Side chains at the interface of a minibinder and a bifidobacterial cytoskeletal protein

A phenylalanine sits in a loop near a short, leucine-bearing helix, at a site that also spans several strands of the target, a polymer-forming cytoskeletal protein from Bifidobacterium mongoliense. The binder is a three-helix design of 64 residues. All structures and binding effects here are computed, not measured, and reflect a prediction model's assessment of the interface.

Target sequence: MGIHLTSSGGTVRPGSYGLLTLYGEHTLGHGVRFERMVLRGTAHMRGGTAGEIDCDAGNIVCAGEMRAKSLRGQGCLRVSGDAHCGVLDFVGDVDVDGTVRCSGDVRLVGTLNAHTVSACDLGIEGTVHADRITGRRVTIAPFESTLLARHGITRYTDPSVVETVDGSTVRVSGLRCQRLCGTVVDVGANAT

Starting binder, the first running best: SNEENDRIDQALAVLRDRAKEQGYTVSEAALFELAILAKYYIRGEDSEEDMFGIAQELVEEDNA

In silico complex, binder last:
């Protein structure tokens, strides 16, 4: 059992926490470790190892390498290095300068920018820009909403662009790709 | 920008909280539709009244 901290802003001091419940803007100092974080607002991290992260309109800005057991919820993730996760299950924007490496599954509804992405099963509904995506089952498709379109909100789904997609089962649409490799490959509309 | 993303995230939280308070569940697809809507509102492309009205339709269809 670890320390429970509930905070509405400021600096989280170095230490080991069981639960960080953060509202508003926080800076996590060097040496902050936690088993679980619930975030509504922005957390600035300087790298490190985390347990479970639950974003509730959360914005994570990590300067350096990020490791987490899981990252779930909705918001924005920005990592200036590599991101290593067990599971990534997110709605929103994920922007990683280097590699996203998940030992489990990646499920994203939104936008992903990274150099390389690897996972067991990888499902992206939205837009991805990367050099290489590797997984067992890779599904990439654009996000579409008839209800938003009826209200004149027809945004701004950029096409996905990935140089190489390498998987066992690959199902893609709305994707510009130089190389698709797989045992079973299904290419839908607007894929090249 | 980080400031714009924070405002979008807060608007999305409000929309989702209102749906939860009304007893609705929100699927991942509906959540992303709400996120697109929040971006549209924050960027000044639509009025707050239109945002809440459209969000209500999104949530209701998700639970139909």
């Amino acid at each position: 059992m670890g320390i429970h901290l509930t905070s509405s802003g400021g600096t989280v001091r170095p230490g080991s926490y069981g639960l960080l419940t953060l509202y508003g803007e926080h800076t996590l100092g060097h040496g902050v470790r936690f088993e679980r974080m619930v975030l509504r607002g922005t957390a600035h991290m300087r790298g490190g190892t985390a347990g479970e992260i639950d974003c509730d309109a959360g914005n994570i800005v990590c300067a350096g390498e990020m490791r987490a057991k899981s990252l779930r919820g909705q918001g924005c993730l920005r990592v200036s290095g590599d991101a290593h996760c067990g599971v990534l299950d997110f709605v929103g924007d994920v922007d990683v300068d280097g590699t996203v490496r998940c030992s489990g599954d990646v499920r994203l509804v939104g936008t992903l920018n990274a150099h390389t992405v690897s996972a067991c099963d990888l499902g992206i509904e939205g837009t991805v820009h990367a050099d290489r995506i590797t997984g067992r089952r890779v599904t990439i498709a654009p996000f579409e909403s008839t209800l938003l379109a009826r209200h004149g909100i027809t945004r701004y789904t950029d096409p996905s662009v990935v140089e190489t997609v390498d998987g066992s089962t690959v199902r893609v649409s709305g994707l510009r790709c130089q190389r698709l490799c797989g045992t079973v490959v299904d290419v839908g509309a607007n894929a090249t | 920008s980080n400031e714009e993303n924070d405002r979008i995230d807060q608007a999305l939280a409000v929309l989702r909280d209102r749906a939860k308070e009304q007893g609705y569940t929100v699927s991942e697809a509906a959540l992303f539709e709400l996120a697109i809507l929040a971006k549209y509102y924050i960027r000044g492309e639509d009025s707050e009244e239109d945002m809440f009205g459209i969000a209500q339709e999104l949530v209701e269809e998700d639970n139909a």

What does R16L do in the binder's first helix? It is predicted to leave the stability of the complex about unchanged, and is not kept. Binder R16 forms a salt bridge with target D56 and rests against Q74, close to the like charge of R40. With leucine the binder takes a different pose, in which L16 only grazes target L147 and H151, so the step says little about leucine in the original setting.

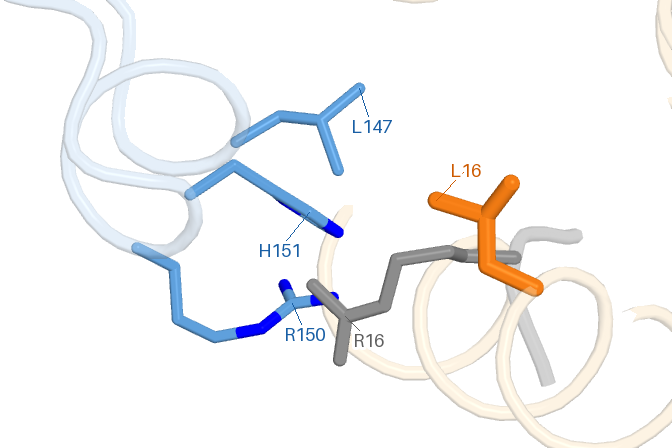
R16L near target L147, R150 and H151, with the old binder laid onto the new pose, the old side chain gray, the new one orange and target residues blue. Each close-up shows one of several predicted models, with close polar atoms joined by dashes; the text counts only contacts that most of the models share.

How do F32K in the second helix and E57M in the third fare together? The pair is predicted to destabilize the complex and is dropped. Binder F32 lies against target V91, V109, G110 and F143, while binder E57 hydrogen-bonds to target H151. The variant cannot be placed reliably. A charged lysine probably suits that nonpolar patch poorly, but either substitution could be responsible.

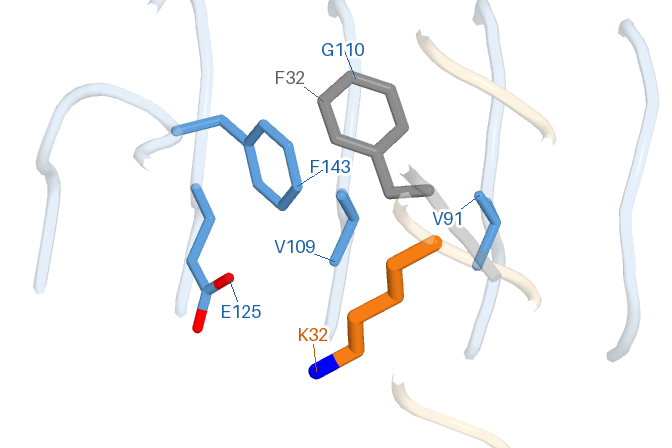
F32K with target V91, V109, G110 and F143.

What about R16Y with E61L in the third helix? A less stable complex is predicted, so the start remains the running best. The step removes the salt bridges from binder R16 to target D56 and from binder E61 to target R150. No dependable pose emerges to show what either replacement does.

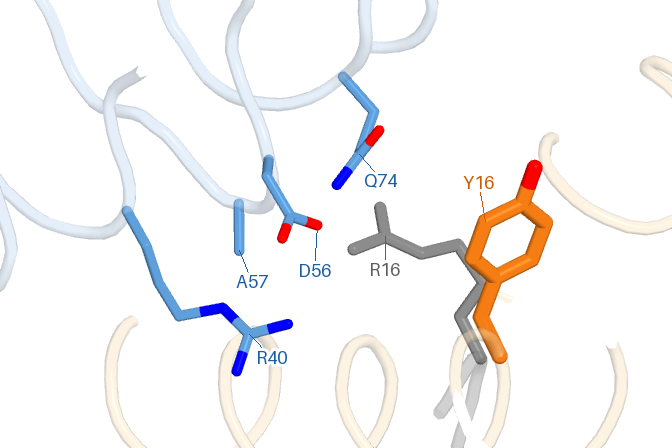
R16Y, laid onto the earlier pose, with target R40, D56, A57 and Q74.

What follows from Q10M in the first helix and E28F in the second? Predicted stability stays about level, and neither is retained. Binder position 10 has no consistent target contact with either side chain. Binder E28 sits near the like charge of target D89, whereas F28 lies against D89, V91, R107 and V109. The contacts look more favorable and do not explain the lack of gain.

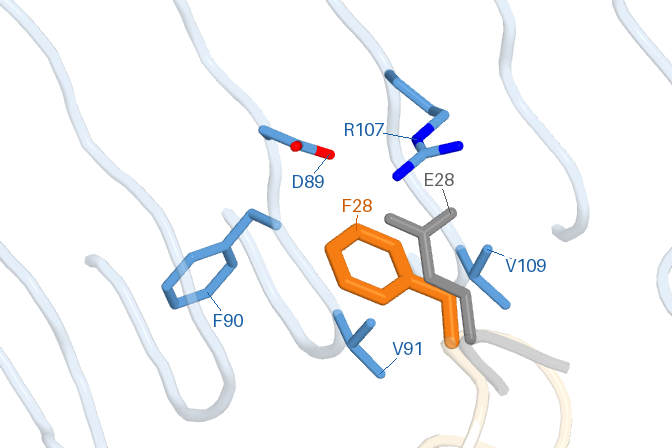
E28F with target D89, V91, R107 and V109.

Does L58V in the third helix matter? It is predicted to stabilize the complex greatly, and becomes the running best. Both leucine and valine touch target L147, and elsewhere binder D6 loses its hydrogen bond to target N59. The shorter side chain may let the helix settle more comfortably, but the contacts do not account for so large an effect.

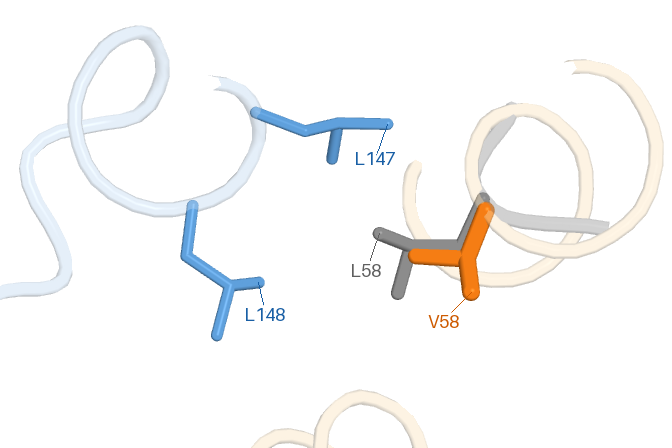
L58V with target L147 and L148.

With V58 in place, what does E61F bring? The substitution is predicted to destabilize the complex and is set aside. Binder E61 both touches target L147 and pairs with R150. Phenylalanine keeps only the L147 contact, which binder E57 now shares. The lost salt bridge is the likely cost, in keeping with the earlier step containing E61L.

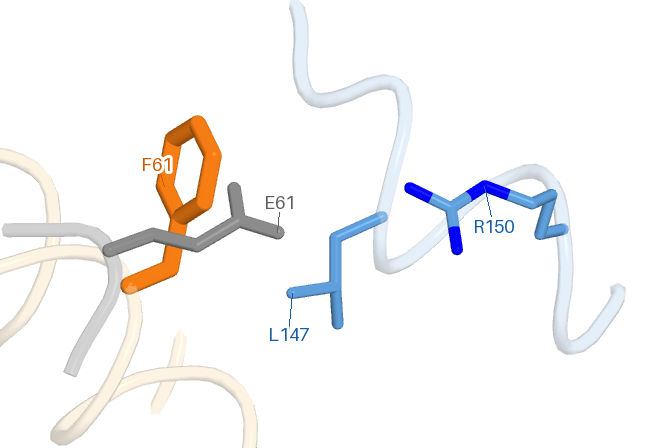
E61F with target L147 and R150.

How does the second helix take L37Q? Strong destabilization is predicted, so leucine stays. Binder L37 rests against target L148, and with glutamine the binder has no trustworthy placement. A polar amide is presumably a poor partner for that leucine.

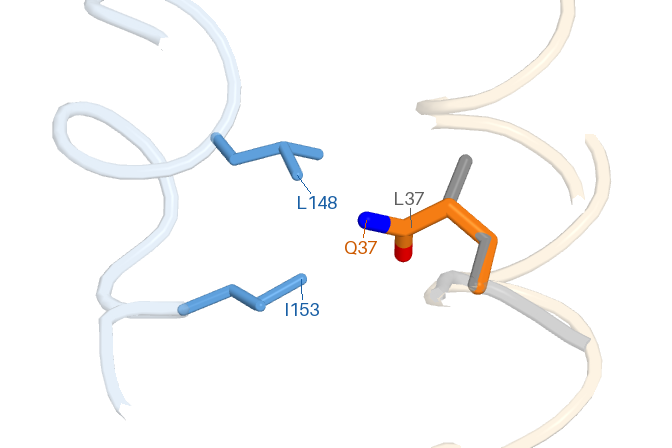
L37Q, laid onto the earlier pose, with target L148 and I153.

And L37W at the same position? This too is predicted to destabilize the complex severely, and is discarded. Tryptophan reaches beyond target L148 to L147, H151 and I153. Meanwhile binder E33 loses its packing against target S145, binder I36 leaves target F143, and binder Y40 loses a hydrogen bond to the backbone of target R155. Together, the two steps suggest that position 37 needs both nonpolar character and moderate size.

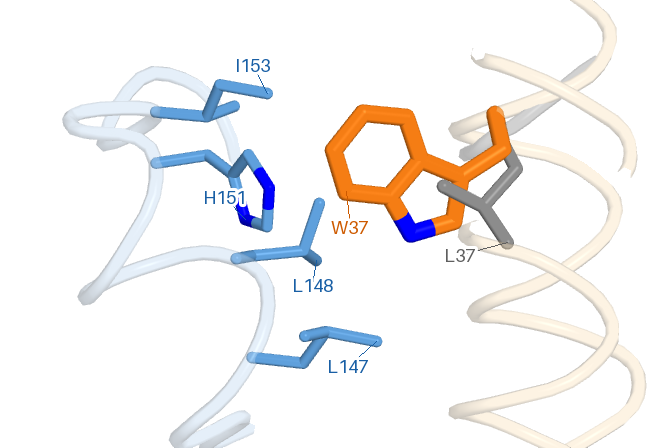
L37W with target L147, L148, H151 and I153.

What happens when N5L in the first helix accompanies E57Q? The complex is predicted to be much less stable, and the running best stands. Binder N5 has no persistent contact in that design, while binder E57 hydrogen-bonds to target H151. The variant's pose is uncertain. Both steps that replace E57 fare worse, hinting that its carboxylate matters, but neither isolates it.

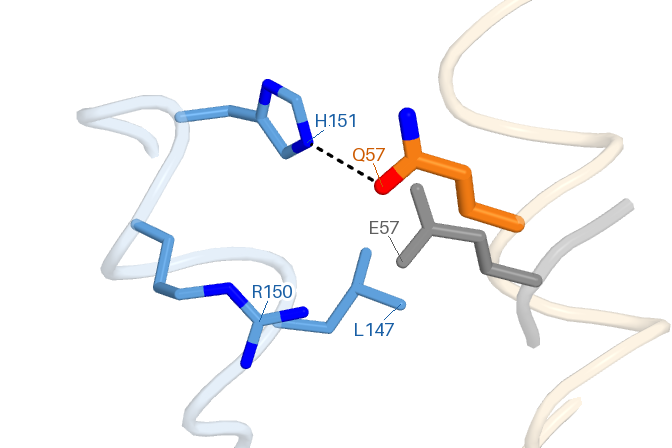
E57Q with target L147, R150 and H151.

Where does R16I lead? It is predicted to stabilize the complex and is carried forward. Isoleucine gives up the salt bridge with target D56 and settles against Q74. Binder N2, N5 and L12 gain contacts with target V61, C76 and A57, respectively, while binder D9, L31 and I36 lose theirs with target N59, V91 and F143. The first helix may therefore sit better on the strands. Leucine brought no such gain, so side-chain shape or the presence of V58 may matter beyond removing the charge.

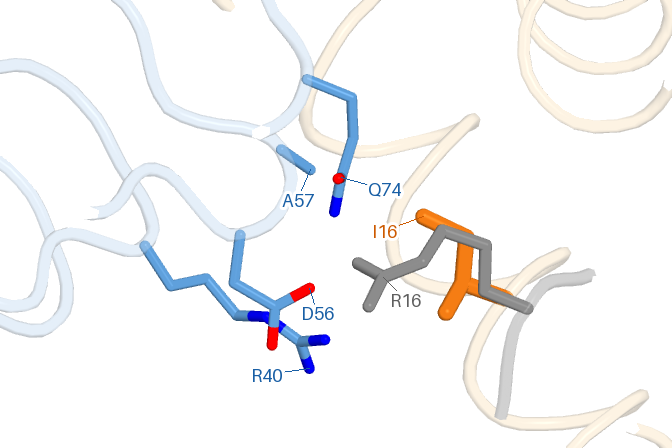
R16I with target R40, D56, A57 and Q74.

What comes of replacing two acids, through D9T and E28I? The prediction is a more stable complex, and both join the running best. In the first helix, binder D9 touches target A57, whereas T9 also reaches G58 and N59. Binder position 28 trades contact with target V91 for V109 and no longer holds a negative charge near D89. Binder I36 also regains target F143. Closer packing and reduced repulsion are both plausible, and their shares cannot be separated.

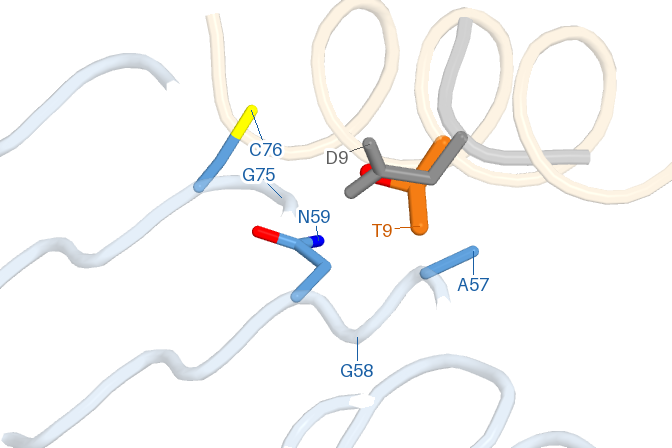
D9T with target A57, G58, N59, G75 and C76.

How do L12R in the first helix and E33D in the second compare? They are predicted to destabilize the complex sharply, and neither is kept. Binder L12 lies against target A57 and Q74, while arginine meets G75 instead. Binder D33 keeps glutamate's hydrogen bond to target S145 and contact with L148, but no longer reaches F143. Among other shifts, binder Y40 loses its bond to the backbone of target R155. Lost packing at either substituted position could contribute.

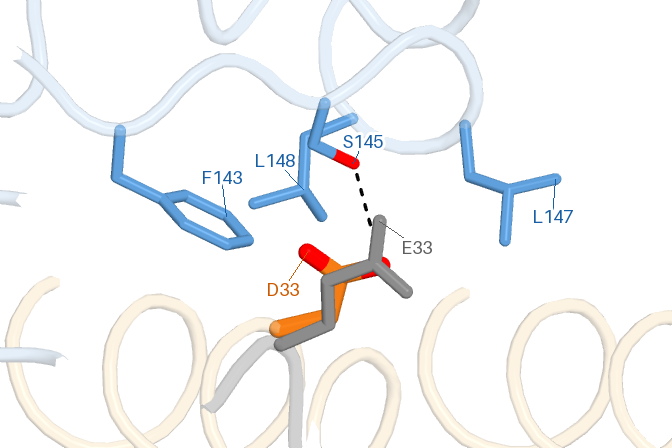
E33D with target F143, S145, L147 and L148.

What is the effect of A13V in the first helix? A large loss of stability is predicted, so alanine remains. Binder A13 touches target R40, and valine adds A57. The contacts show no obvious penalty, though a branched side chain may crowd this spot, and valine favors helices less than alanine does.

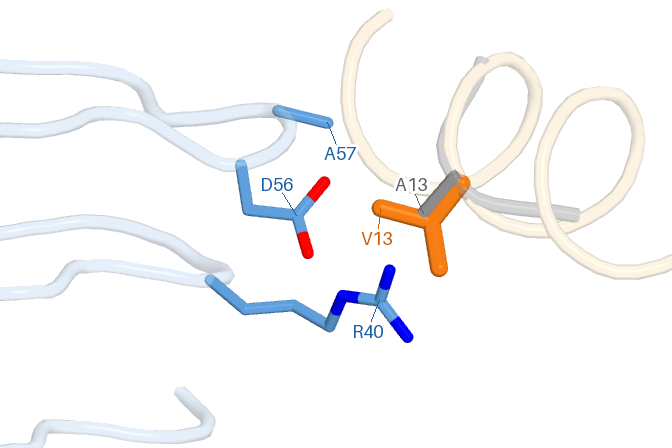
A13V with target R40, D56 and A57.

What if the second helix receives I28P and A35H? This pair is predicted to stabilize the complex and is adopted. Binder I28 rests on target V109, while proline only brushes V91 and V109. Binder A35 has no regular partner, but histidine reaches target G75, G92 and D93 and hydrogen-bonds to D93. Binder F32 also gains target G92. Histidine may fill an open space, and proline may suit the start of the helix, but neither is tested alone.

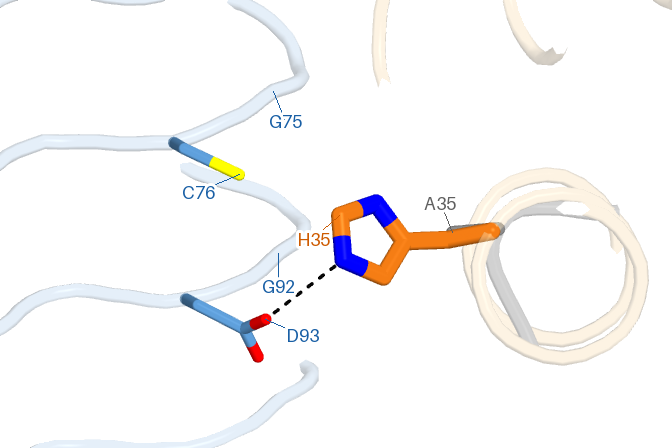
A35H with target G75, C76, G92 and D93.

Do N2M in the first helix and E45D in a loop make a difference? Stability is predicted to be much the same, and the running best is unchanged. Binder position 2 touches target V61 either way. Binder E45 scarcely meets target R155, whereas D45 forms a salt bridge with it, so a new charge pair need not bring a net gain.

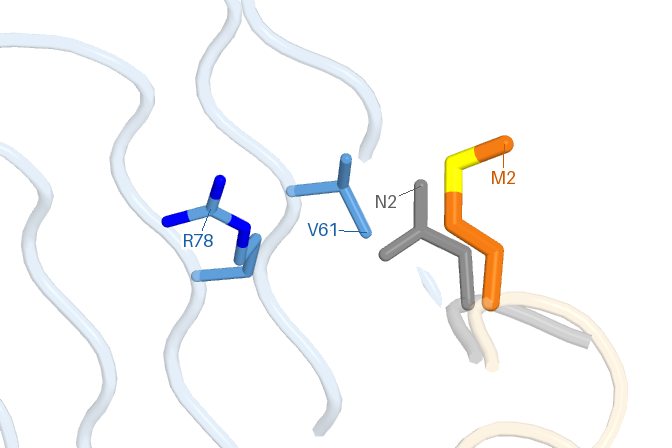
N2M with target V61 and R78.

The best design overall carries D9T, R16I, E28P, A35H and L58V, and is predicted to form a far more stable complex than the start.

Final binder: SNEENDRITQALAVLIDRAKEQGYTVSPAALFELHILAKYYIRGEDSEEDMFGIAQEVVEEDNA

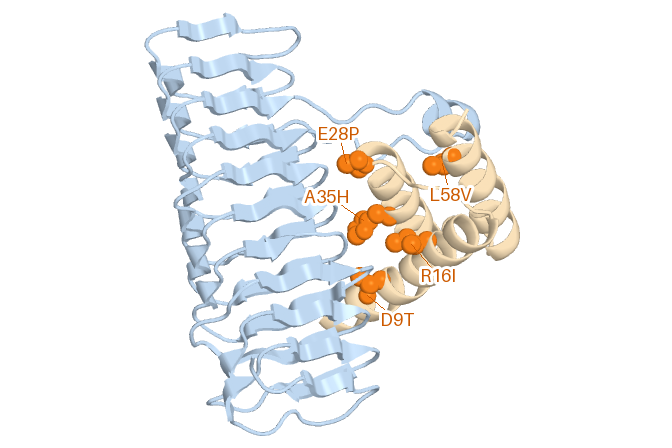
The final complex, with the target pale blue, the binder pale orange and side chains that differ from the start as orange spheres.

What does this target want from a binder? Along its strands, the predictions favor a first helix with threonine at 9, leucine at 12, a small alanine at 13 and isoleucine at 16, while binder D17 and K20 pair with target R40 and D56. In the second helix, they favor nonpolar F32, I36 and L37 across the target surface running from V91 through F143 to L148. Polar partners flank that patch, with binder E33 bonding to target S145, and binder H35 and K39 to target D93. In the third helix, they favor a compact valine at 58 against target L147, with glutamates at 57 and 61 for target H151 and R150.

The evidence is most direct at binder positions 13, 16, 37, 58 and 61, where substitutions were made alone. The predictions argue against valine at 13, a polar or very bulky side chain at 37, and giving up the acid at 61. Paired steps also suggest caution about placing positive charge at 12 or 32, shortening E33 or replacing E57.